# Sequence changes in a helical minibinder against peptide deformylase

Target, peptide deformylase: MKRDVGGPVMAERTVLRLGDPRLRQVSRPVTRFGTPELLALITDLRDTMAARDGAGLAAPQIAVPLRVVIFGITVNPRYPEAPPIPETVLINPEITPIDQACDSGWEGCLSVPGLRGQVSRWRRIHYRGFDAEGHLIARSVAGFHARVVQHECDHLDGVLFPDRLEDTRALGFTEELEAWGLLPGAESSAPGQPLGTLEVMRQQLEQHSALEDLGPLFGPRAQGHGPGRDPC

Starting binder: DEKDKKLVDKMVKRAKKLLKKAHQGKINPKQFRKKMKKFFIKELGLDENKESNQFFAEFHNIFMQILYRKVILRRR

Predicted complex (target, then binder):
């Protein structure tokens, strides 16, 4: 009698959360490609990322200390403003900044549920690595795509986004940040709005001294910053 | 240019009043955002529609990010 030939076993894995020391280990390189074990890992990562609406996931987040990350977005409720990122398996990745320009942005992580933090990343990177069959992937990217890749690859070195906060107070629950308008909303990027007008308003706000009159409503600035790394 | 500066001044003044009310517990975050939007749309002479709501959403995000950075998250 033939075995029942249903599709692959779909296995959502437990995602390790901040505080689990396994998240702090340096992951090992993949040395053999196209193996059943590697392909099973990639399936587990995809199933887990899909179940959790993630933009990316790294193998150490499911307790596998290998230098494997996946990422990709078409439409994602957690990042409604995000431009598309091609679905990618990236193995043994290396990242090089194209220049030193950095962008600040709010990040979330499946290992830090319900929270977002402001993190500075290189705006433009070149990254390389391999797919599951050992074929080279090499791309030059910017913006959110670059941010996602840098975020996922940090996991391979035991670095989580709270380690890179611009300020220790730059951390909050997603729902609160959304309510106060600190995250990009679904209604942004209206067609026909002049970009020059928003940029003029941004510049005027940046220079506006009266905002600091609100300082007494808020506590003192947090001490220090994340680990002693380059600001991005 | 001078028109945009004047609008920003008005928005800052409005935000300061509304943030003090929120601090006092008199309005919640949804009321704060709604009142900011109503004022913004009125001051620009716009009708409330999908396009003006999106324009406000981008302005509001810029405003709140600058406020958060300049007042709360200033680096040592």
């Amino acid at each position: 009698m033939k075995r029942d030939v249903g599709g692959p076993v779909m296995a959502e894995r437990t995602v390790l959360r901040l505080g689990d020391p396994r998240l702090r280990q340096v992951s090992r390189p993949v040395t053999r490609f196209g193996t059943p074990e590697l392909l099973a890992l990639i399936t587990d990562l995809r199933d887990t990322m899909a179940a959790r609406d993630g933009a990316g996931l790294a193998a150490p987040q499911i307790a596998v200390p290998l230098r494997v990350v996946i990422f990709g977005i078409t439409v994602n409720p957690r990042y409604p403003e995000a431009p598309p990122i091609p679905e990618t398996v990236l193995i043994n990745p290396e990242i090089t900044p194209i220049d030193q320009a950095c962008d600040s942005g709010w990040e979330g992580c499946l290992s830090v549920p319900g929270l977002r933090g402001q993190v500075s990343r290189w705006r433009r990177i070149h990254y390389r690595g391999f797919d599951a069959e050992g074929h080279l992937i090499a791309r030059s990217v910017a913006g959110f795509h670059a941010r996602v890749v840098q975020h996922e690859c940090d996991h391979l070195d035991g670095v989580l986004f709270p380690d890179r906060l611009e300020d220790t107070r730059a951390l909050g629950f997603t729902e609160e940040l959304e309510a106060w308008g600190l995250l990009p909303g679904a209604e942004s990027s209206a067609p026909g709005q002049p970009l020059g007008t928003l940029e003029v308003m941004r510049q005027q706000l940046e220079q506006h001294s009266a905002l600091e009159d609100l300082g007494p409503l808020f506590g003192p600035r947090a001490q220090g910053h994340g680990p002693g790394r380059d600001p991005c | 240019d001078e028109k945009d500066k004047k609008l920003v001044d008005k928005m800052v003044k409005r935000a300061k009043k509304l943030l003090k009310k929120a601090h006092q517990g008199k309005i919640n975050p949804k009321q704060f955002r709604k009142k900011m939007k109503k004022f913004f749309i009125k001051e620009l002479g716009l009708d409330e529609n999908k396009e003006s709501n999106q324009f406000f959403a981008e302005f509001h995000n810029i405003f709140m990010q600058i406020l958060y950075r300049k007042v709360i998250l200033r680096r040592r």

The site lay mainly between target E166 and F218. It offered a largely helical, hydrophobic surface (L198, M201, L205, L211, L214, L217, F218), a second patch at W106, W180 and L182, and acidic groups such as E166 and E206. The 76-residue binder met it chiefly through helices 1 and 3, with helix 2 reaching target W180.

All structures and binding outcomes here came from computation, and none from measurement. Each mutant was built on, and compared with, the best design up to that point, called the incumbent.

## 1. Y68->F

Binder Y68, in helix 3, lay against target W106 and L182 and hydrogen-bonded to the R169 backbone. The change to phenylalanine was expected to help and was carried forward. F68 gave up the hydrogen bond, kept both packing partners and added target A170. This mostly nonpolar patch probably suited the ring better without a hydroxyl, which is costly to remove from water.

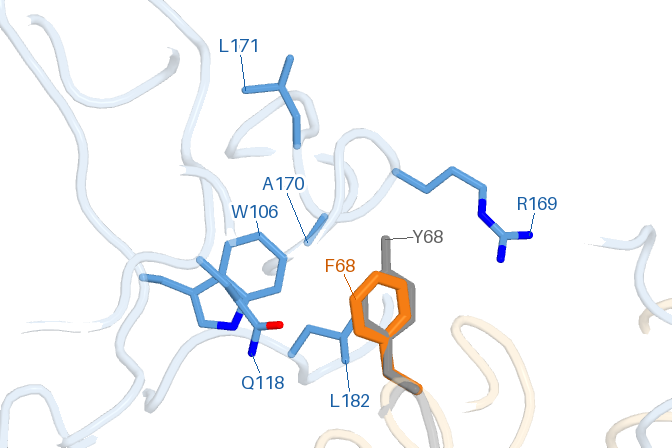
Y68->F beside target W106, R169, A170 and L182, with the old side chain gray, the new one orange and target residues blue. Here and below, any dashes link polar atoms that lie close in one sampled model; a bond that most other predictions lack is treated as absent in the text.

## 2. R75->Q

R75, in the binder's C-terminal tail, only grazed target E166 and D167. Glutamine was expected to make little difference, so the incumbent stayed. Q75 hydrogen-bonded to target D167, and binder E58 to target S189, but such bonds may gain little when water can supply the same partners.

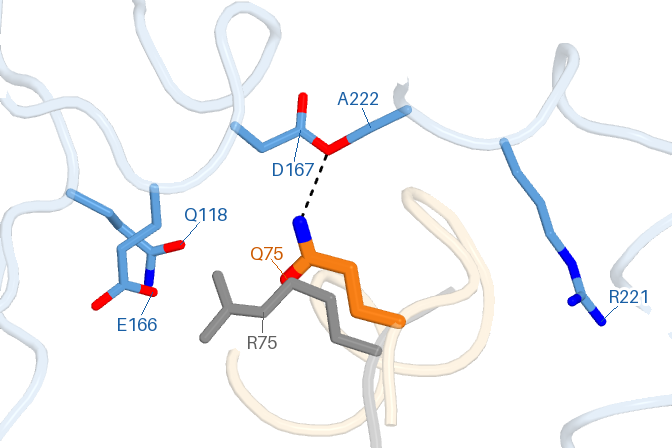
R75->Q near target E166, D167 and R221.

## 3. L19->I/K20->A

In binder helix 1, L19 touched target L214 and K20 rested on L217. The pair was predicted to be neutral and was not kept. I19 still reached L214, whereas A20 made only a glancing contact with L217. The lysine's packing there appeared dispensable.

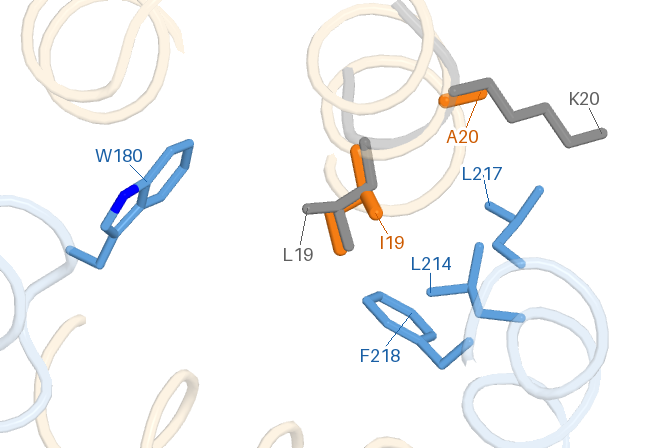
L19->I/K20->A with target W180, L214, L217 and F218.

## 4. D4->I

Binder D4, early in helix 1, sat against target M201. Isoleucine was expected to help, and this mutant became the incumbent. I4 spread across target T197, V200 and M201, while M201 exchanged a contact with binder L7 for one with F55. A branched hydrocarbon likely matched this nonpolar surface better than a carboxylate.

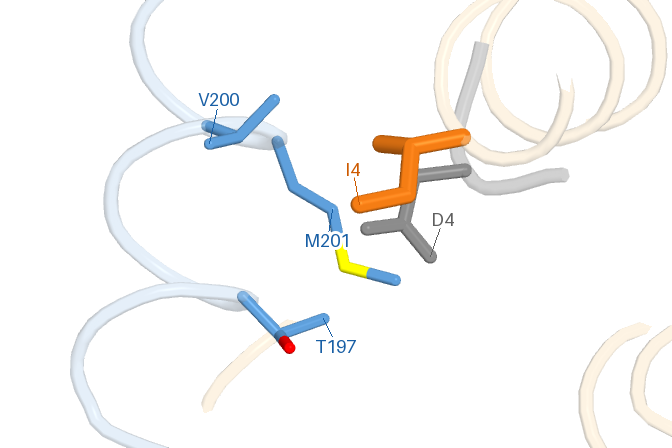
D4->I beside target T197, V200 and M201.

## 5. V8->L/D9->S/V12->I

Along binder helix 1, V8 touched target M201, Q204 and L205, D9 hydrogen-bonded to H208, and V12 met H208, A210 and L211. Together the changes were expected to help, and all three were adopted. L8 and S9 kept the same partners, while I12 also reached target L205 and L214. Fuller hydrophobic packing may have outweighed a lost salt bridge between binder K16 and target D213, although no single change could be credited.

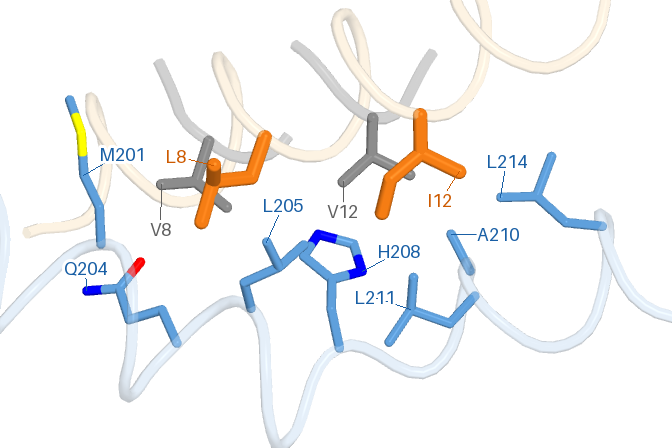
V8->L and V12->I among target M201, L205, H208, L211 and L214.

## 6. R74->T

From the binder's tail, R74 hydrogen-bonded to the backbone of target G215, F218 and G219. Threonine was expected neither to help nor to hurt, and was set aside. T74 made a main-chain hydrogen bond with target A222, and neighboring binder R75 found a salt bridge to target E212. The tail seemed able to trade one set of polar contacts for another.

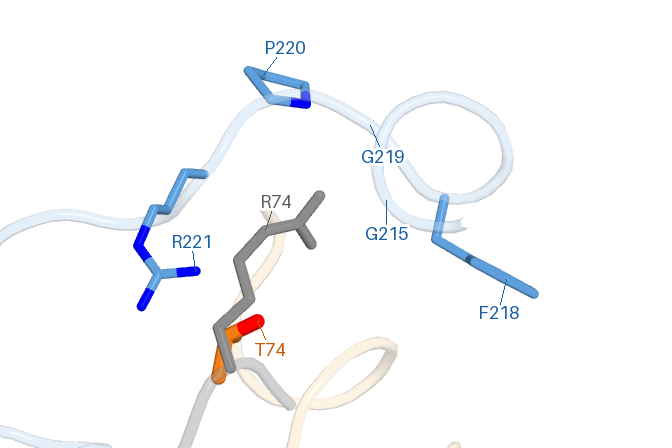
R74->T near target G215, F218 and G219.

## 7. F32->G/M64->I/L73->F

Binder F32 in helix 2 and M64 in helix 3 both leaned on target W180, while L73 contacted D167 and R169. This combination was expected to hurt severely and was rejected. No reliable bound arrangement emerged, so new contacts could not be assigned. Stripping a ring from beside W180 and putting flexible glycine into a helix were plausible causes, but the other changes may have contributed.

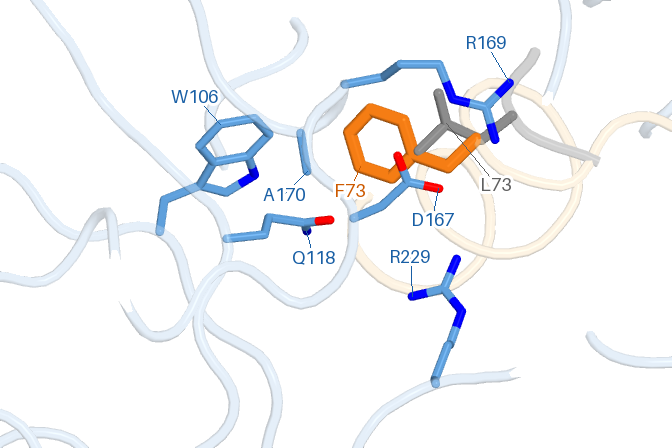
L73->F with target D167, R169 and A170.

## 8. N61->Q/I72->Q

In binder helix 3, N61 hydrogen-bonded to the backbone of target G181, and I72 lay against F218. The two glutamines were expected to hurt greatly, leaving the incumbent in place. Q61 touched target P184 but lost the G181 bond. Q72 kept a backbone hydrogen bond to target R169 but lost F218. The longer amide may have fitted poorly at 61, and a polar group at 72 probably made a poor partner for an aromatic ring.

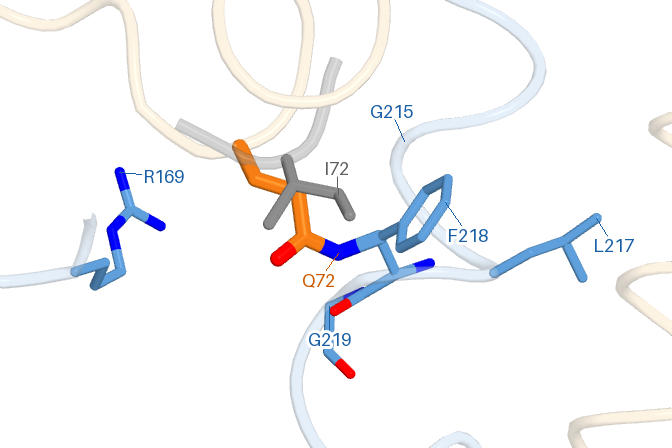
I72->Q near target R169 and F218.

## 9. E58->A/R74->G

E58, in binder helix 3, contacted target S189 and L198, while R74 bonded to the backbone around G219. Shortening both was expected to help, giving a new incumbent. A58 settled against target S188 and L198, and nearby binder Q54, F55 and A57 gained contacts with target Q193, P194 and S188, respectively. G74 merely brushed target R221. Removing a charged side chain beside L198 may have let the helix fit more closely, though the alanine was never tested alone.

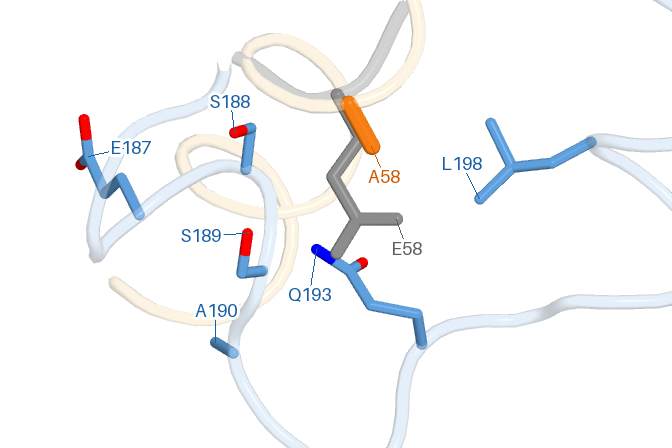
E58->A beside target S188, S189, Q193 and L198.

## 10. F63->K/F68->M

Two rings in binder helix 3 were replaced: F63, which touched target L205, and F68, which touched W106, A170 and L182. The changes were expected to hurt badly and were discarded. The complex could no longer be modelled with confidence. A charge facing L205 was a likely liability, perhaps compounded by losing the flat ring beside W106.

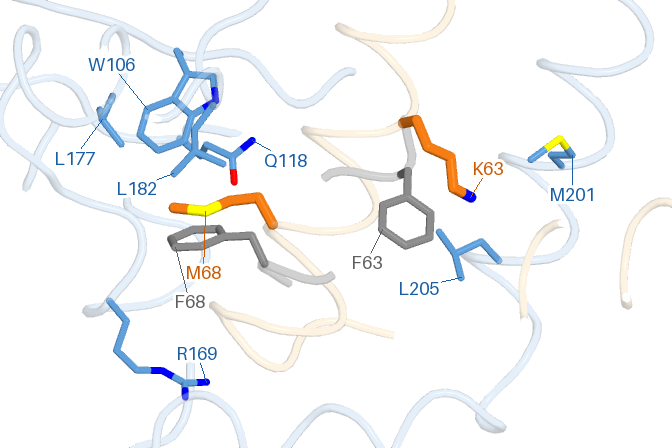
F63->K/F68->M with target W106, L182, M201 and L205.

## 11. I62->L/I72->T

Binder I62 lay against target L198 and R202, and I72, further along helix 3, against F218. This pair was expected to hurt, and the incumbent stood. L62 kept R202 but exchanged L198 for M201, T72 still reached F218, and binder I12 lost target L205. Either altered branching at 62 or a smaller, more polar side chain at 72 could have been responsible.

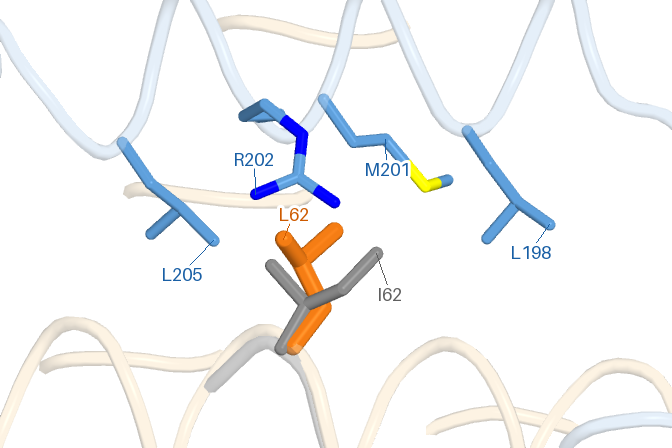
I62->L among target L198, M201, R202 and L205.

## 12. I4->F

Binder I4 now contacted target V200, M201 and Q204. No appreciable effect was expected from phenylalanine, and isoleucine was retained. F4 covered target T197, V200 and M201. Considered alongside the earlier aspartate, this suggested that nonpolar character mattered more here than exact shape.

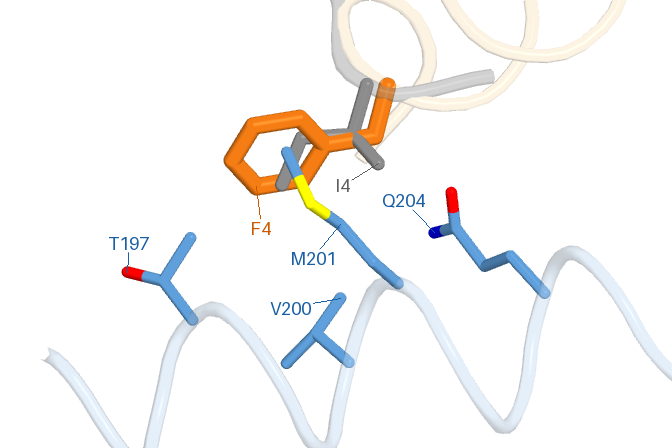
I4->F beside target T197, V200, M201 and Q204.

## 13. K5->R

K5, in binder helix 1, made backbone hydrogen bonds to target Q204 and H208. Arginine left the prediction essentially unchanged and was not adopted. Both bonds persisted, as might be expected of main-chain contacts when one long, positive side chain replaces another.

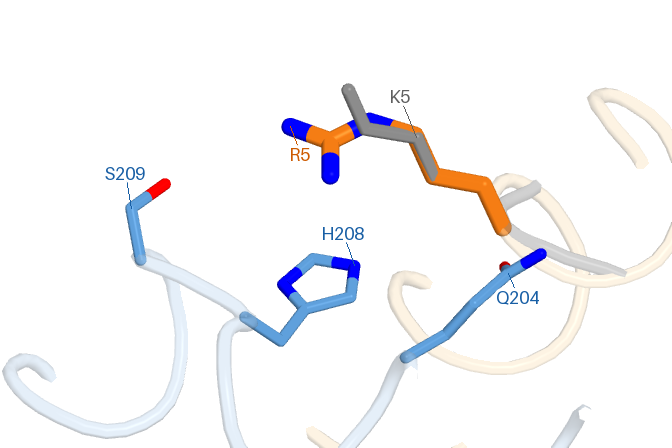
K5->R near target Q204, H208 and S209.

## 14. D1->T/Q54->T/R75->S

At the binder's ends, D1 made a backbone hydrogen bond to target Q204, and R75 formed salt bridges with E166 and D167. Binder Q54, in helix 3, contacted target E187, A190 and Q193. The three changes were expected to hurt substantially and were dropped. T1 scarcely reached Q204, T54 and S75 had no stable partners, and binder I4 and L8 lost contacts too. Since replacing R75 had been tolerated in an earlier design, threonine at 54, a poorer helix former, was a reasonable but unproven suspect.

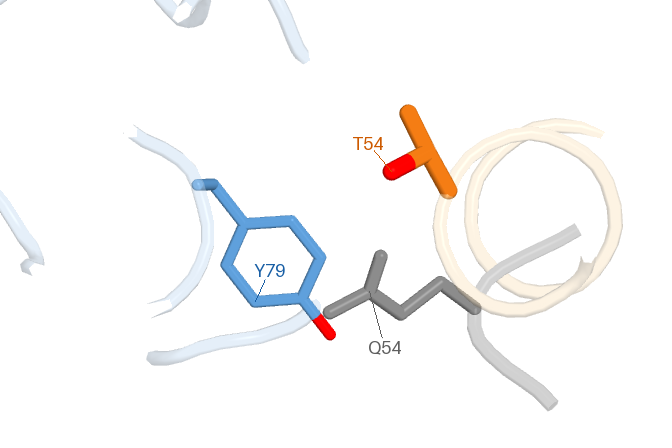
Q54->T with target Y79, the old binder overlaid on the new pose.

## 15. Q65->A

Binder Q65, in helix 3, skimmed target W106, Q118 and L182. Truncation to alanine was predicted to be inconsequential, so the incumbent remained. A65 kept only a faint contact with L182, suggesting that the amide had contributed little.

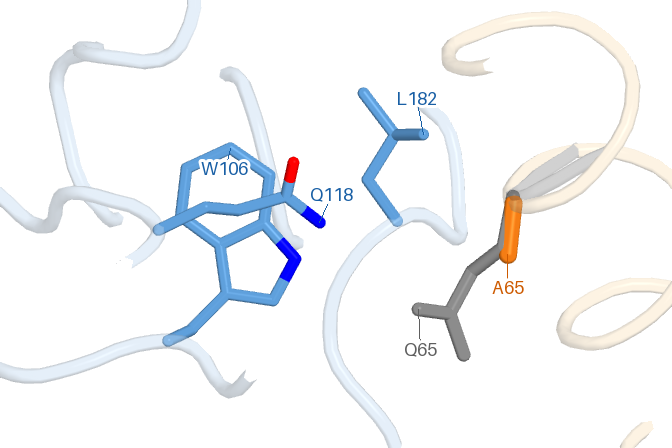
Q65->A near target W106, Q118 and L182.

## 16. L8->E

Binder L8, in helix 1, nestled among target M201, Q204 and L205. Glutamate was expected to hurt severely and was rejected. The binder shifted, E8 made no lasting target contact, and binder I4 came away from target V200 and M201. The cost of burying a carboxylate against methionine and leucine probably displaced this end of the helix.

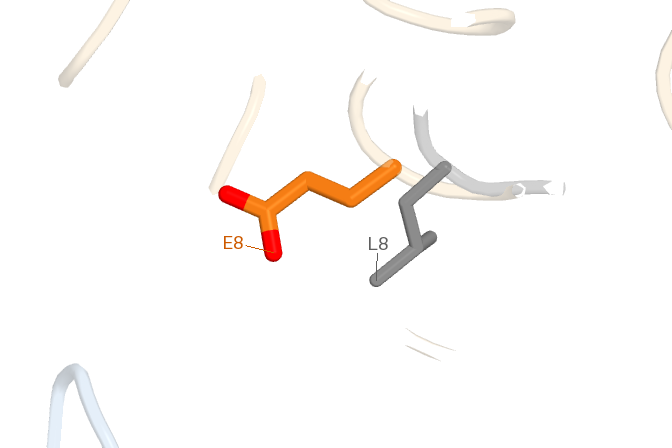
L8->E with the old binder overlaid on the new pose and no target residue near enough to draw.

## 17. H60->W

H60, in binder helix 3, lay at the edge of contact with target W180 and G181. Tryptophan was expected to hurt greatly, and histidine stayed. W60 pressed against G181 and hydrogen-bonded to its backbone, but binder K5 and S9 lost backbone bonds to target H208, and binder I12 lost target L214. The bulky ring seemed to gain local contacts by disturbing the fit of helix 1.

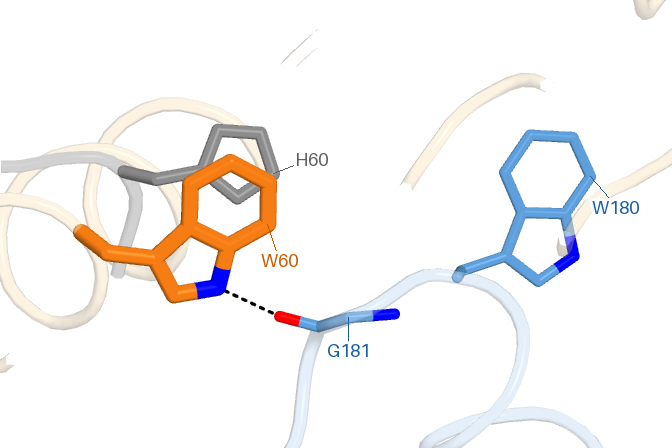
H60->W beside target W180 and G181.

## 18. Q54->R/K70->N/L73->F

Along binder helix 3, Q54 contacted target E187, A190 and Q193, K70 touched L211 and bonded to the E206 backbone, and L73 met D167 and R169. This set was expected to hurt by a wide margin and was not kept. R54 preserved its position's contacts, but N70 lost both L211 and the hydrogen bond, and F73 lost D167. The damage therefore probably arose at 70 or 73, with asparagine perhaps too short to replace lysine.

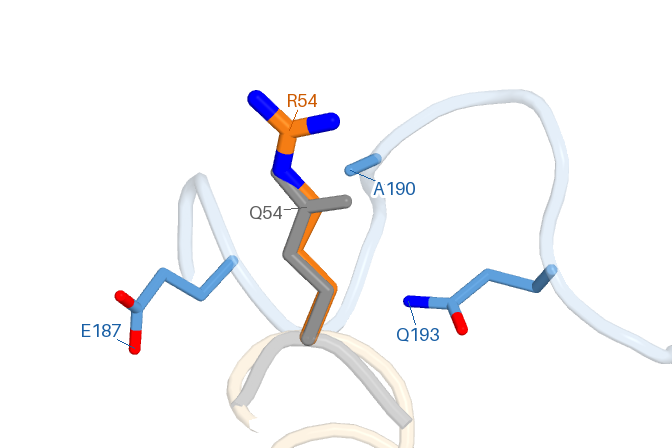
Q54->R near target E187, A190 and Q193.

## Final design and what the predictions favor

The best design was mutant 9, which carried D4->I/V8->L/D9->S/V12->I/E58->A/Y68->F/R74->G. It was predicted to be far better than the start, with a confidently modelled interface.

Final binder: DEKIKKLLSKMIKRAKKLLKKAHQGKINPKQFRKKMKKFFIKELGLDENKESNQFFAAFHNIFMQILFRKVILGRR

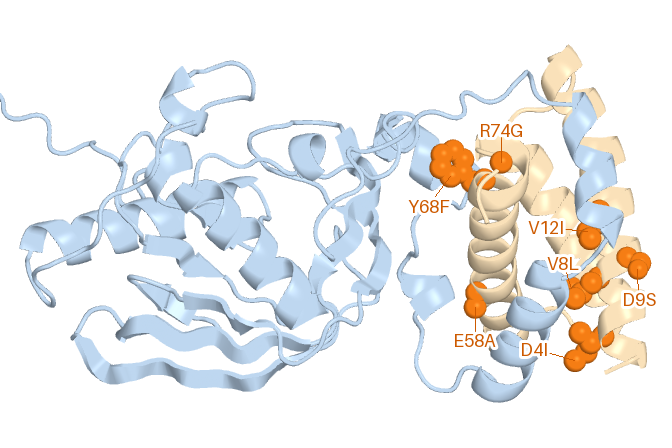
The final complex, with the target pale blue, the binder pale orange and side chains that differ from the start shown as orange spheres.

The predictions favored a hydrophobic face on binder helix 1, with positions 4, 8 and 12 covering the target from V200 to L214. Isoleucine and phenylalanine both served at 4, while leucine at 8 and isoleucine at 12 were favored as a group with serine at 9. On helix 3, phenylalanine at 68 was preferred to tyrosine against target W106 and L182.

Combined changes gave less certain support for a small residue at binder 58, isoleucines at 62 and 72, and F63 against target L205. They likewise argued for keeping binder F32 and M64 around target W180, the hydrogen bonds from binder N61 and K70 to the target backbone, and binder Q54 and L73. Binder positions 5, 19, 20, 65, 74 and 75 each tolerated at least one replacement.

The models disfavored charge on the binder's hydrophobic face, most clearly at 8, and a bulky ring at 60. Overall, they favored well-fitted nonpolar side chains across both long contact helices, and an added hydrogen bond did not by itself signal a better design.